Side-chain replacements in a nanobody modelled against a YppE family protein

The target was a YppE family protein from Bacillaceae, with this sequence: MTHEELNKLIELTKQLREFNDASRKQYTTYTIKEGFTADFYTDVKPFADRVFMTANPWKELAEQWVKEYRPKYVYTMQLSNAYDQLLETSVAAFQKDTKSKRFIDTIKSIDYLLDTVLIQIKQHNK

The starting nanobody, numbered sequentially rather than by an antibody scheme, was: DVQLQASGGGSVQAGGSLRLSCVASQNIFDFWAMGWYRQVPGSQRERVALIKDDRTVYAGSVEGRFTISRDNAKNSIYLQMNNLKPEDSAVYYCRALRFNVYWGQGTQVTVSS

This is the structural model for those sequences.
Amino acid sequence: MTHEELNKLIELTKQLREFNDASRKQYTTYTIKEGFTADFYTDVKPFADRVFMTANPWKELAEQWVKEYRPKYVYTMQLSNAYDQLLETSVAAFQKDTKSKRFIDTIKSIDYLLDTVLIQIKQHNK
Amino acid sequence: DVQLQASGGGSVQAGGSLRLSCVASQNIFDFWAMGWYRQVPGSQRERVALIKDDRTVYAGSVEGRFTISRDNAKNSIYLQMNNLKPEDSAVYYCRALRFNVYWGQGTQVTVSS
């Protein structure tokens, strides 16, 4: 991978970490409150679309990085799972019926993977 | 309640083609994304293709051979599978996402040498 591609991967990974935190905050701060409702097209879709548009190039670059560098503790199946989970949580964060424990555990799993990617990139750059 | 009905599976020789169909019980404009997954016994389900608005995403193993499409008037998505390989043998599931994940029942695809 070029230096520019690695920097892009870092940036996209950080953006997804921020989006994952935004999903958690949406759910814990607003969605679970009595009386909360969301409009799919004005509230949910704009946010979920940004997650989707960031996650696509991230998945491509992260898979390329794993194949070229074979970092410890990061495998292509984990990247594929995190991609699906990012998309799912970005919409589920707005639904009151979302199971709280499962949602929070998924958020934590995504955070762990994204943080591991950032750590492993720094170790390979040294 | 959302129901997805997948069909079009079957047996085919390597190099052949199949077209899978998935019909939704409601307007597919209401879903944020739809897609196809496949599963071989003993393995995790694998995303094969995803469609969201006018964008498509494919697994690397099927890119260039498979095409996902949708027909909003028929509340359906399709998976055109060309140049099939024995490794493509699996149960194929359609999936829709809005607030929850909705799965169809599987349709078996078997590709023989």
């Amino acid at each position: 991978m070029t230096h520019e591609e690695l920097n892009k991967l870092i940036e996209l990974t950080k953006q997804l970490r921020e989006f994952n935190d935004a999903s958690r905050k949406q759910y814990t701060t607003y969605t679970i409150k009595e009386g909360f409702t969301a409009d799919f097209y004005t509230d949910v879709k704009p946010f979920a679309d940004r997650v989707f548009m960031t996650a696509n190039p991230w998945k491509e670059l992260a898979e390329q990085w794993v194949k070229e560098y074979r970092p410890k503790y990061v495998y292509t199946m984990q990247l594929s799972n995190a991609y699906d989970q990012l998309l799912e949580t970005s919409v589920a964060a707005f639904q009151k019926d979302t199971k709280s424990k499962r949602f929070i555990d998924t958020i934590k799993s995504i955070d762990y993977l994204l943080d591991t990617v950032l750590i492993q990139i720094k170790q390979h750059n040294k | 309640d959302v129901q997805l009905q997948a069909s079009g599976g079957g047996s085919v020789q390597a190099g052949g083609s199949l077209r899978l169909s998935c019909v939704a019980s409601q307007n597919i404009f209401d879903f944020w994304a739809m897609g196809w997954y496949r599963q071989v016994p003993g393995s995790q389900r694998e995303r094969v293709a995803l469609i969201k608005d006018d964008r498509t995403v494919y697994a690397g193993s099927v890119e260039g051979r498979f095409t996902i499409s949708r027909d909003n008037a028929k509340n359906s998505i399709y998976l055109q599978m060309n140049n099939l390989k024995p490794e493509d043998s699996a149960v194929y599931y359609c999936r829709a996402l809005r607030f929850n994940v909705y799965w169809g029942q599987g349709t078996q695809v078997t590709v023989s040498s």

All structures and binding changes described here were predicted by a computer model, and none was measured.

Binding after W32F + V101R was predicted to be far weaker than for the starting design, which remained the baseline. The binder's Trp32, in CDR1, had lain against the target's Phe40, Ala48, Phe52, Leu87 and Val91 and hydrogen-bonded to its Asp49, while Val101, in CDR3, had rested on the target's Glu88. The candidate could not be placed reliably on the target. Phenylalanine is smaller than tryptophan and lacks its ring NH, a plausible source of harm, but the effects of the two replacements could not be separated.

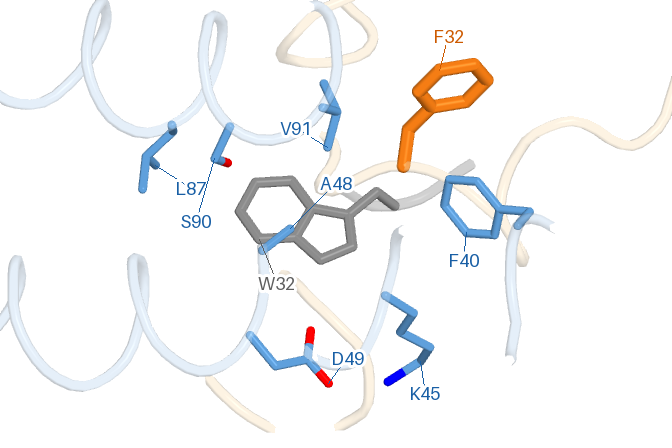
W32F is laid onto the earlier design's pose near the target's Phe40, Ala48, Asp49, Leu87 and Val91, with the old side chain gray, the new one orange and target residues blue. Only one of the repeated predictions is pictured each time, with dashes for its possible hydrogen bonds; the discussion ignores those that don't recur across predictions.

Following F29S, the complex was predicted to be more stable, and this candidate became the baseline. The binder's Phe29, in CDR1, had only grazed the target's Tyr41, and serine did the same, so the contacts did not explain the gain. A large hydrophobic ring with so little to rest against may have been of no use at this edge of the interface.

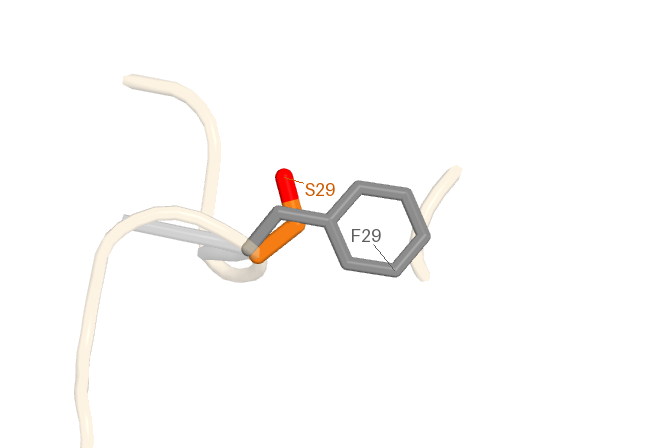
F29S is shown with no target residue close enough to be drawn.

When K52R was put into the baseline, predicted affinity fell sharply, and the replacement was dropped. The binder's Lys52, in CDR2, had formed a salt bridge with the target's Asp49 and lain against both that residue and Phe52, close to the like charge of the target's Lys45. Arginine kept all of this except the close packing with Asp49, a small difference for so large a loss. Its broad guanidinium group may have fitted less well than lysine's compact tip, and positive charge alone was evidently not enough.

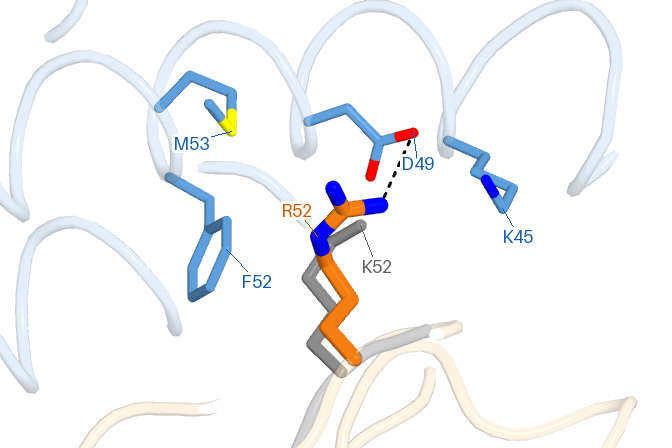
K52R is shown with the target's Lys45, Asp49, Phe52 and Met53.

Modelled binding after K52N + R98V was far weaker, and neither replacement was kept. The short, neutral Asn52 still touched the target's Phe52 but had no salt bridge to Asp49. In CDR3, Arg98 had lain along the target's Phe40, whereas valine merely brushed its Val91. Elsewhere, the binder's Asp30 gained a hydrogen bond to the target's Tyr41, and the binder's Tyr37 lost its packing against the target's Asp84. Both new side chains were shorter than the old, and either could have caused the decline.

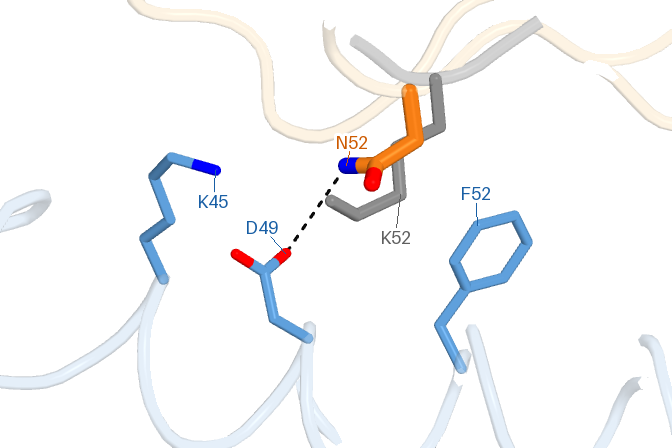
K52N is shown with the target's Lys45, Asp49 and Phe52.

Following L50F, the computed complex was much less stable, and the baseline stood. The binder's Leu50, in CDR2, had sat against the target's Phe52, but with phenylalanine in its place the model found no dependable binding arrangement. Both side chains are hydrophobic, so the likely difficulty was shape, with a rigid ring failing to fit a space that accommodated leucine.

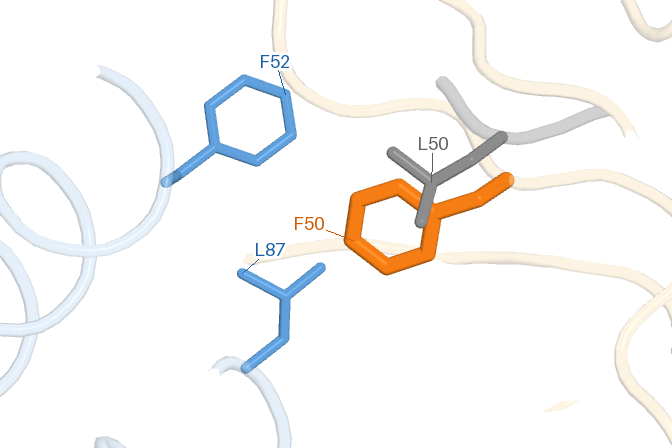
L50F is shown with the target's Phe52 and Leu87.

With R98Y in the binder, predicted affinity fell steeply, and arginine was retained. Tyrosine lay against the target's Phe40 just as arginine had. The losses appeared in CDR2, where the binder's Lys52 no longer pressed against the target's Asp49 and the binder's Asp53 lost its salt bridge to the target's Lys45. The ring may have shifted the way the whole nanobody sat. Arginine can also pair its charge with an aromatic face, which tyrosine cannot do.

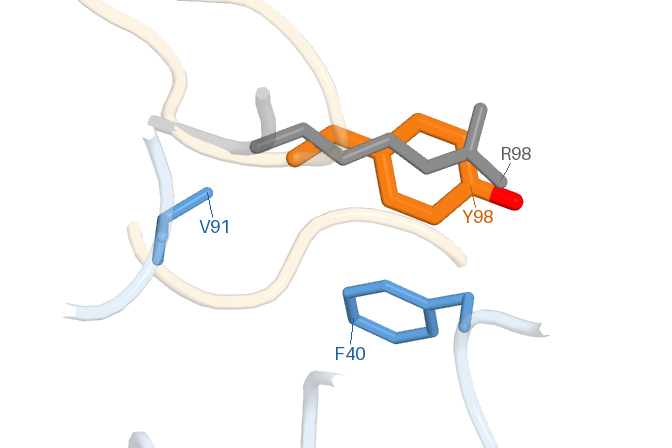
R98Y is shown with the target's Phe40 and Val91.

Binding after R95Q was predicted to be weaker, so the baseline was unchanged. The binder's Arg95, at the start of CDR3, had lain against the target's Glu88 and formed a salt bridge with it. Glutamine still reached Glu88, but offered only a hydrogen bond. The comparison suggested that this carboxylate was better served by a positive partner than by a neutral donor.

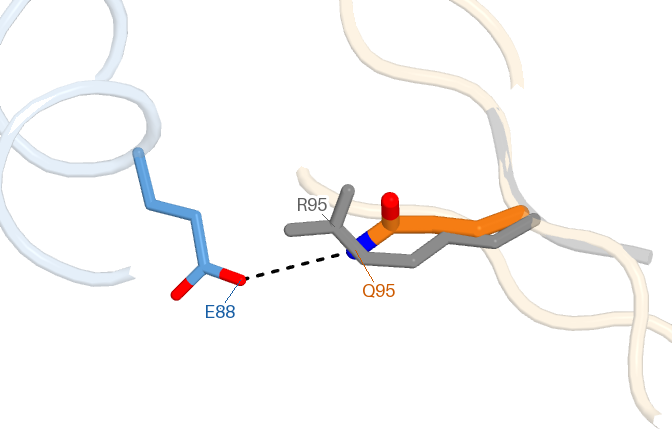
R95Q is shown with the target's Glu88.

Following V101Y, the modelled complex was far less stable, and the candidate was set aside. The binder's Val101 had made a modest contact with the target's Glu88, and with tyrosine there the nanobody's position on the target became uncertain. No new contacts could be trusted, though a wide, stiff ring may have been hard to accommodate beside the target's helix.

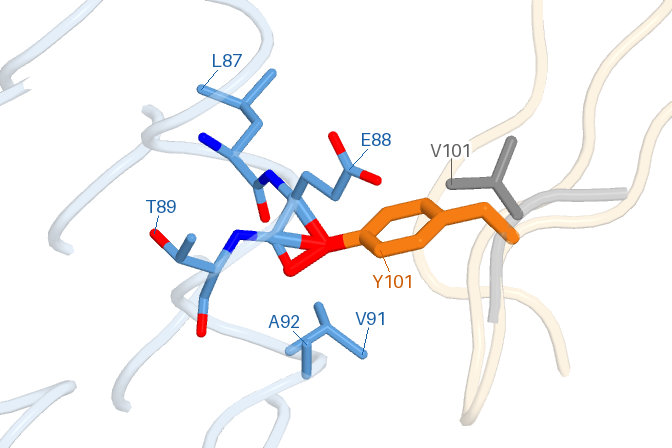
V101Y is shown with the target's Leu87, Glu88, Thr89, Val91 and Ala92.

When R95K + F99Y went into the binder, predicted affinity rose, and both replacements entered the baseline. Lys95 preserved the salt bridge to the target's Glu88, although it no longer packed against that residue. Tyr99, in CDR3, occupied the same patch as phenylalanine, formed by the target's Phe40, Val44, Phe94 and Gln95. The binder's framework residue Gln44 gained contact with the target's Met77, while the binder's Lys52 lost its packing against Asp49. Each replacement conserved the essential chemistry, a positive charge or an aromatic ring, and the gain could not be assigned to either alone.

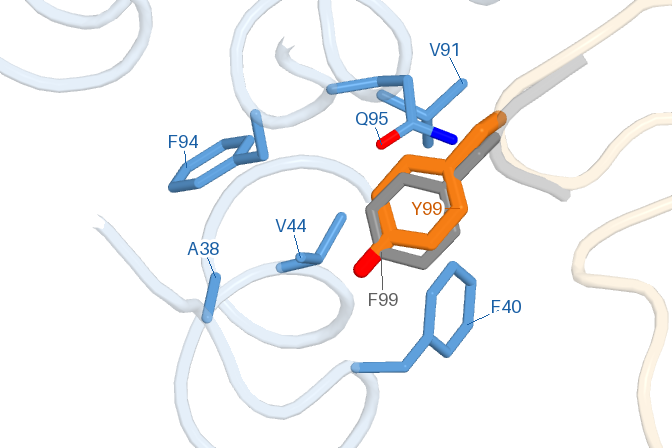
F99Y is shown with the target's Ala38, Phe40, Val44, Val91, Phe94 and Gln95.

Computed binding after K52F + R55L was weaker than for this new baseline, and the pair was discarded. Phenylalanine at binder position 52 touched the target's Phe52 and Leu87 but gave up the salt bridge to Asp49. Further along CDR2, Arg55 had lain across the target's Phe52 and Met53, which the shorter leucine scarcely reached. The added hydrophobic character apparently did not make up for the lost charge pair, the lost reach, or both.

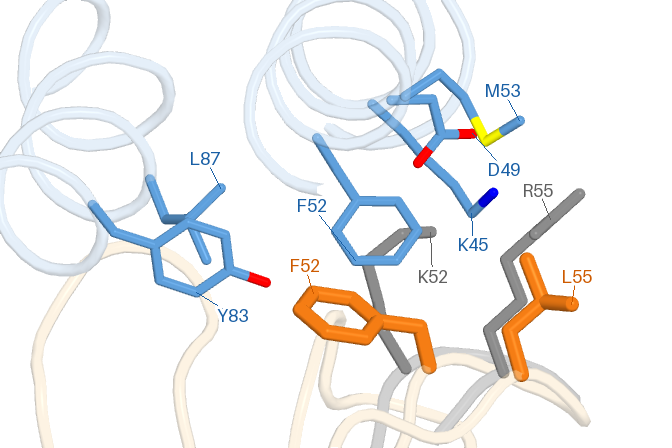
K52F + R55L is shown with the target's Lys45, Asp49, Phe52, Met53, Tyr83 and Leu87.

Following R55Y + K95H, the complex was predicted to be less stable, and the baseline was kept. The binder's Tyr55 maintained contact with the target's Phe52 and Met53. His95, shorter than lysine and usually uncharged, made only glancing contact with the target's Glu88 and formed no salt bridge. That loss echoed R95Q and was the likelier cause, although a contribution from the tyrosine could not be excluded.

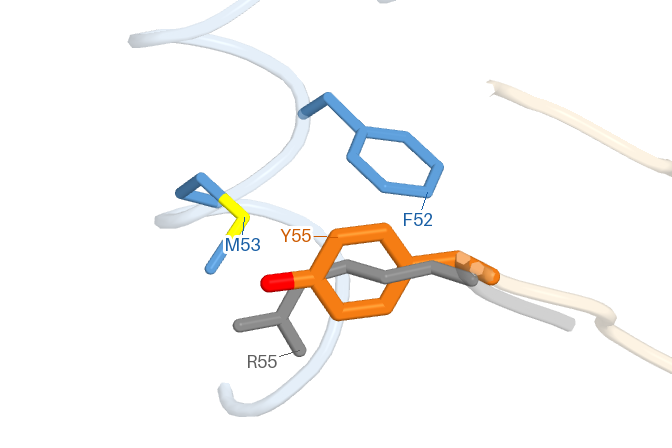
R55Y is shown with the target's Phe52 and Met53.

When R55K was introduced, predicted affinity held roughly level, and the baseline kept its arginine. Lysine lay across the target's Phe52 and Met53 in the same way. Neither side chain formed a salt bridge here, so their long aliphatic stems probably supplied the useful contact. The exchange of basic residues that had been costly at binder position 52 was thus tolerated at position 55.

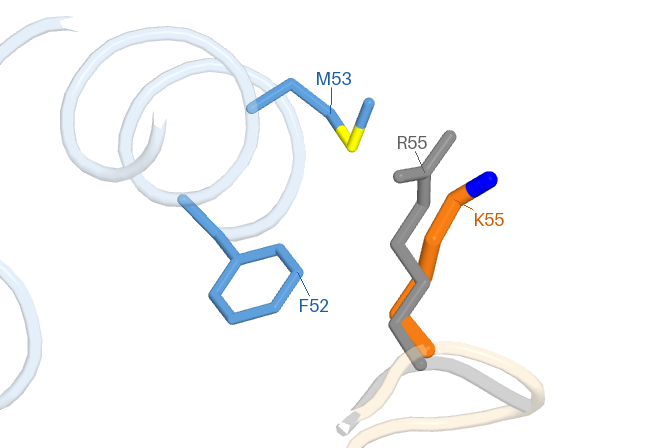
R55K is shown with the target's Phe52 and Met53.

Modelled binding after L97I was about the same, and the replacement was not adopted. The binder's Leu97, in CDR3, had rested on the target's Glu88 and Val91, while isoleucine, which branches nearer the backbone, touched both only lightly. The looser contact carried no clear penalty, suggesting that an aliphatic side chain of this size sufficed.

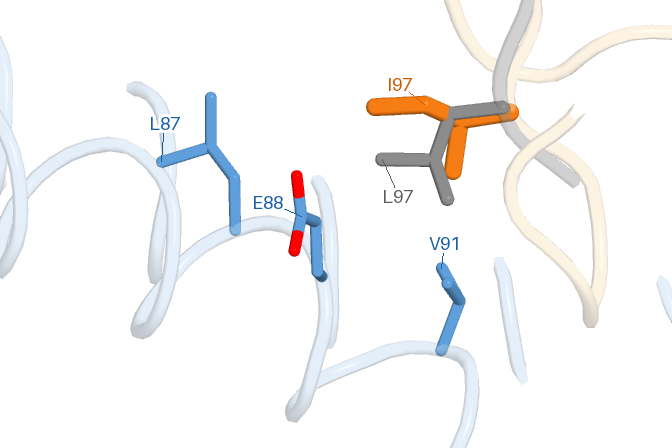
L97I is shown with the target's Leu87, Glu88 and Val91.

Following L97F, the predicted complex was less stable, and leucine stayed. The ring lay against the target's Leu87 and Glu88 instead of Glu88 and Val91. Although the binder's Lys52 regained its packing against Asp49, its Arg98 came away from the target's Phe40, and its Tyr99 from the target's Val44 and Phe94. The larger residue appeared to displace its CDR3 neighbours from their hydrophobic patch.

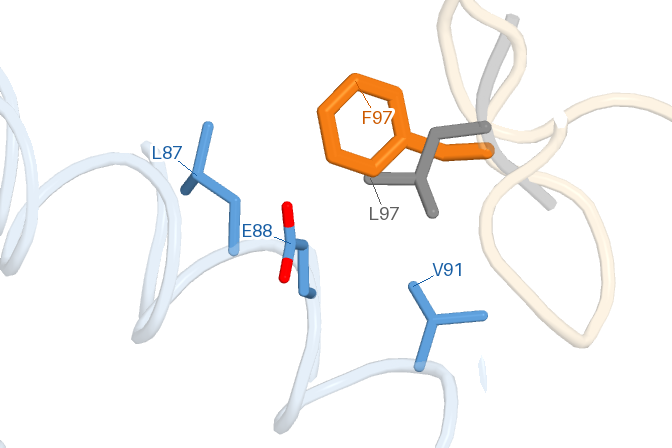
L97F is shown with the target's Leu87, Glu88 and Val91.

With S29A in the binder, computed affinity was essentially unchanged, and serine was carried forward. In the current baseline, the binder's Ser29 made a backbone hydrogen bond to the target's Tyr41, whereas alanine only skimmed that residue. Neither that bond nor the serine hydroxyl seemed important. Together with F29S, the result suggested that small size was what suited this position.

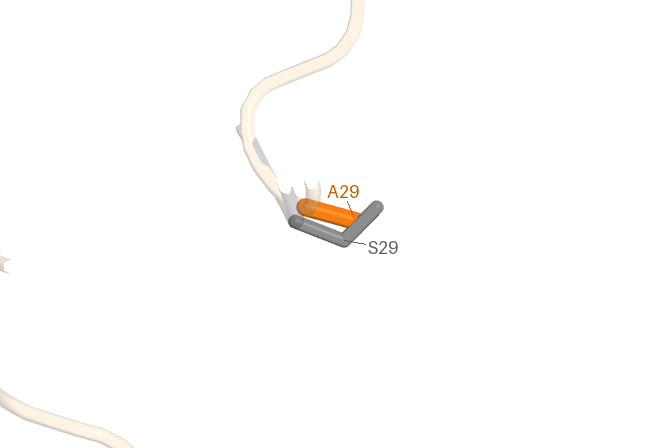
S29A is shown without any target residue, as none lies close enough.

Binding after V101K was predicted to be about the same, so valine remained. Lysine kept the contact with the target's Glu88 and added a salt bridge to it, but also came near the target's positively charged Arg102. Attraction and repulsion may have cancelled, and Glu88 already had a partner in the binder's Lys95. The position nonetheless accepted a long, flexible chain where it had not accepted tyrosine's ring.

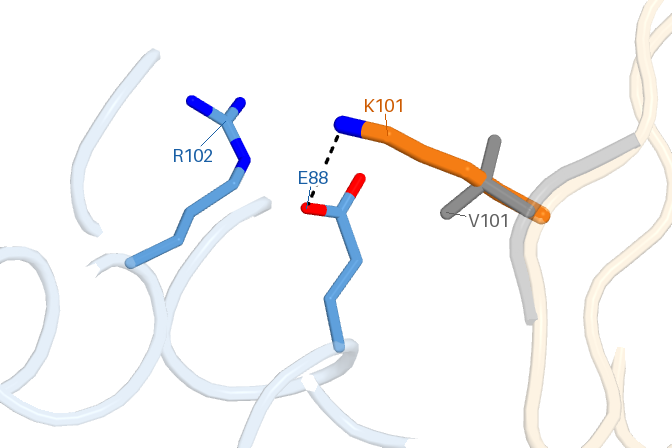
V101K is shown with the target's Glu88 and Arg102.

Following D53Y + Y99L, the modelled complex was much less stable, and both replacements were rejected. The binder's Asp53 had formed a salt bridge with the target's Lys45, despite lying near the like charge of Asp49, and its Tyr99 had covered the target's Phe40, Val44, Phe94 and Gln95. The candidate had no trustworthy placement on the target. It removed a charge pair from CDR2 and an aromatic ring from CDR3 at once, so their separate importance remained unknown.

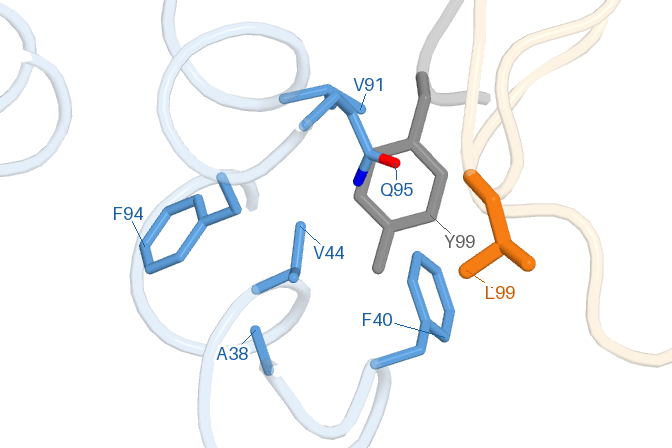
Y99L is shown with the target's Ala38, Phe40, Val44, Val91, Phe94 and Gln95.

When A33V was put into the binder, predicted affinity rose, and the candidate became the baseline. Neither alanine nor valine at this CDR1 position made steady contact with the target, so the contacts offered no explanation. Valine may have filled space within the nanobody and steadied the neighbouring Trp32.

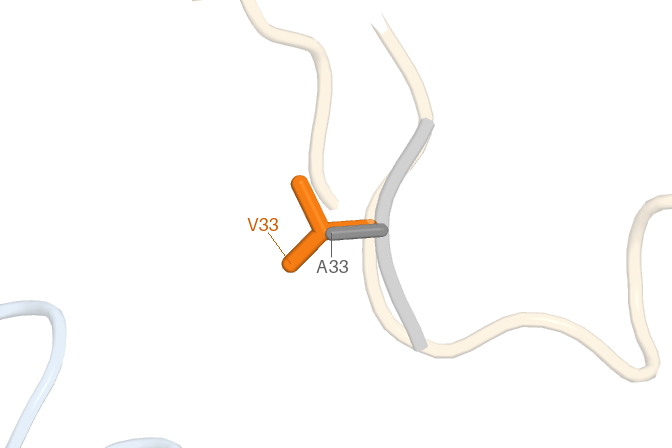
A33V is shown with no target residue near enough to appear.

That candidate was the best overall. It carried F29S, A33V, R95K and F99Y, had a confidently modelled interface, and was predicted to bind far better than the starting design.

Its sequence was: DVQLQASGGGSVQAGGSLRLSCVASQNISDFWVMGWYRQVPGSQRERVALIKDDRTVYAGSVEGRFTISRDNAKNSIYLQMNNLKPEDSAVYYCKALRYNVYWGQGTQVTVSS

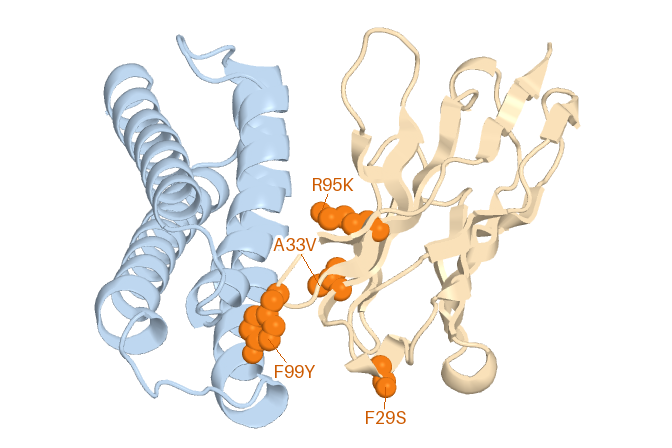
The whole final complex is shown with the target pale blue, the binder pale orange and the side chains that differ from the start as orange spheres.

For this largely helical face of the target, the predictions favored aromatic contacts flanked by well-placed charges. The binder's Trp32 covered the hydrophobic surface around the target's Phe40, Phe52, Leu87 and Val91, and Tyr99 covered the patch at its Val44 and Phe94, although both positions were varied only in paired replacements. The favored charges were lysine at binder position 52 for the target's Asp49, aspartate at 53 for its Lys45, and a positive residue at 95 for its Glu88. The binder's framework residues Tyr37 and Arg47 engaged the target's Asp84 but were never varied.

Elsewhere on the binder, the predictions favored leucine at 50, arginine at 98, a long basic chain at 55, leucine or isoleucine at 97, a small residue at 29 and valine at 33. They disfavored aromatic rings at 50, 97, 98 and 101, arginine in place of Lys52, and loss of the charge at 95, and they gave no reward for a further positive charge beside the target's Glu88 and Arg102.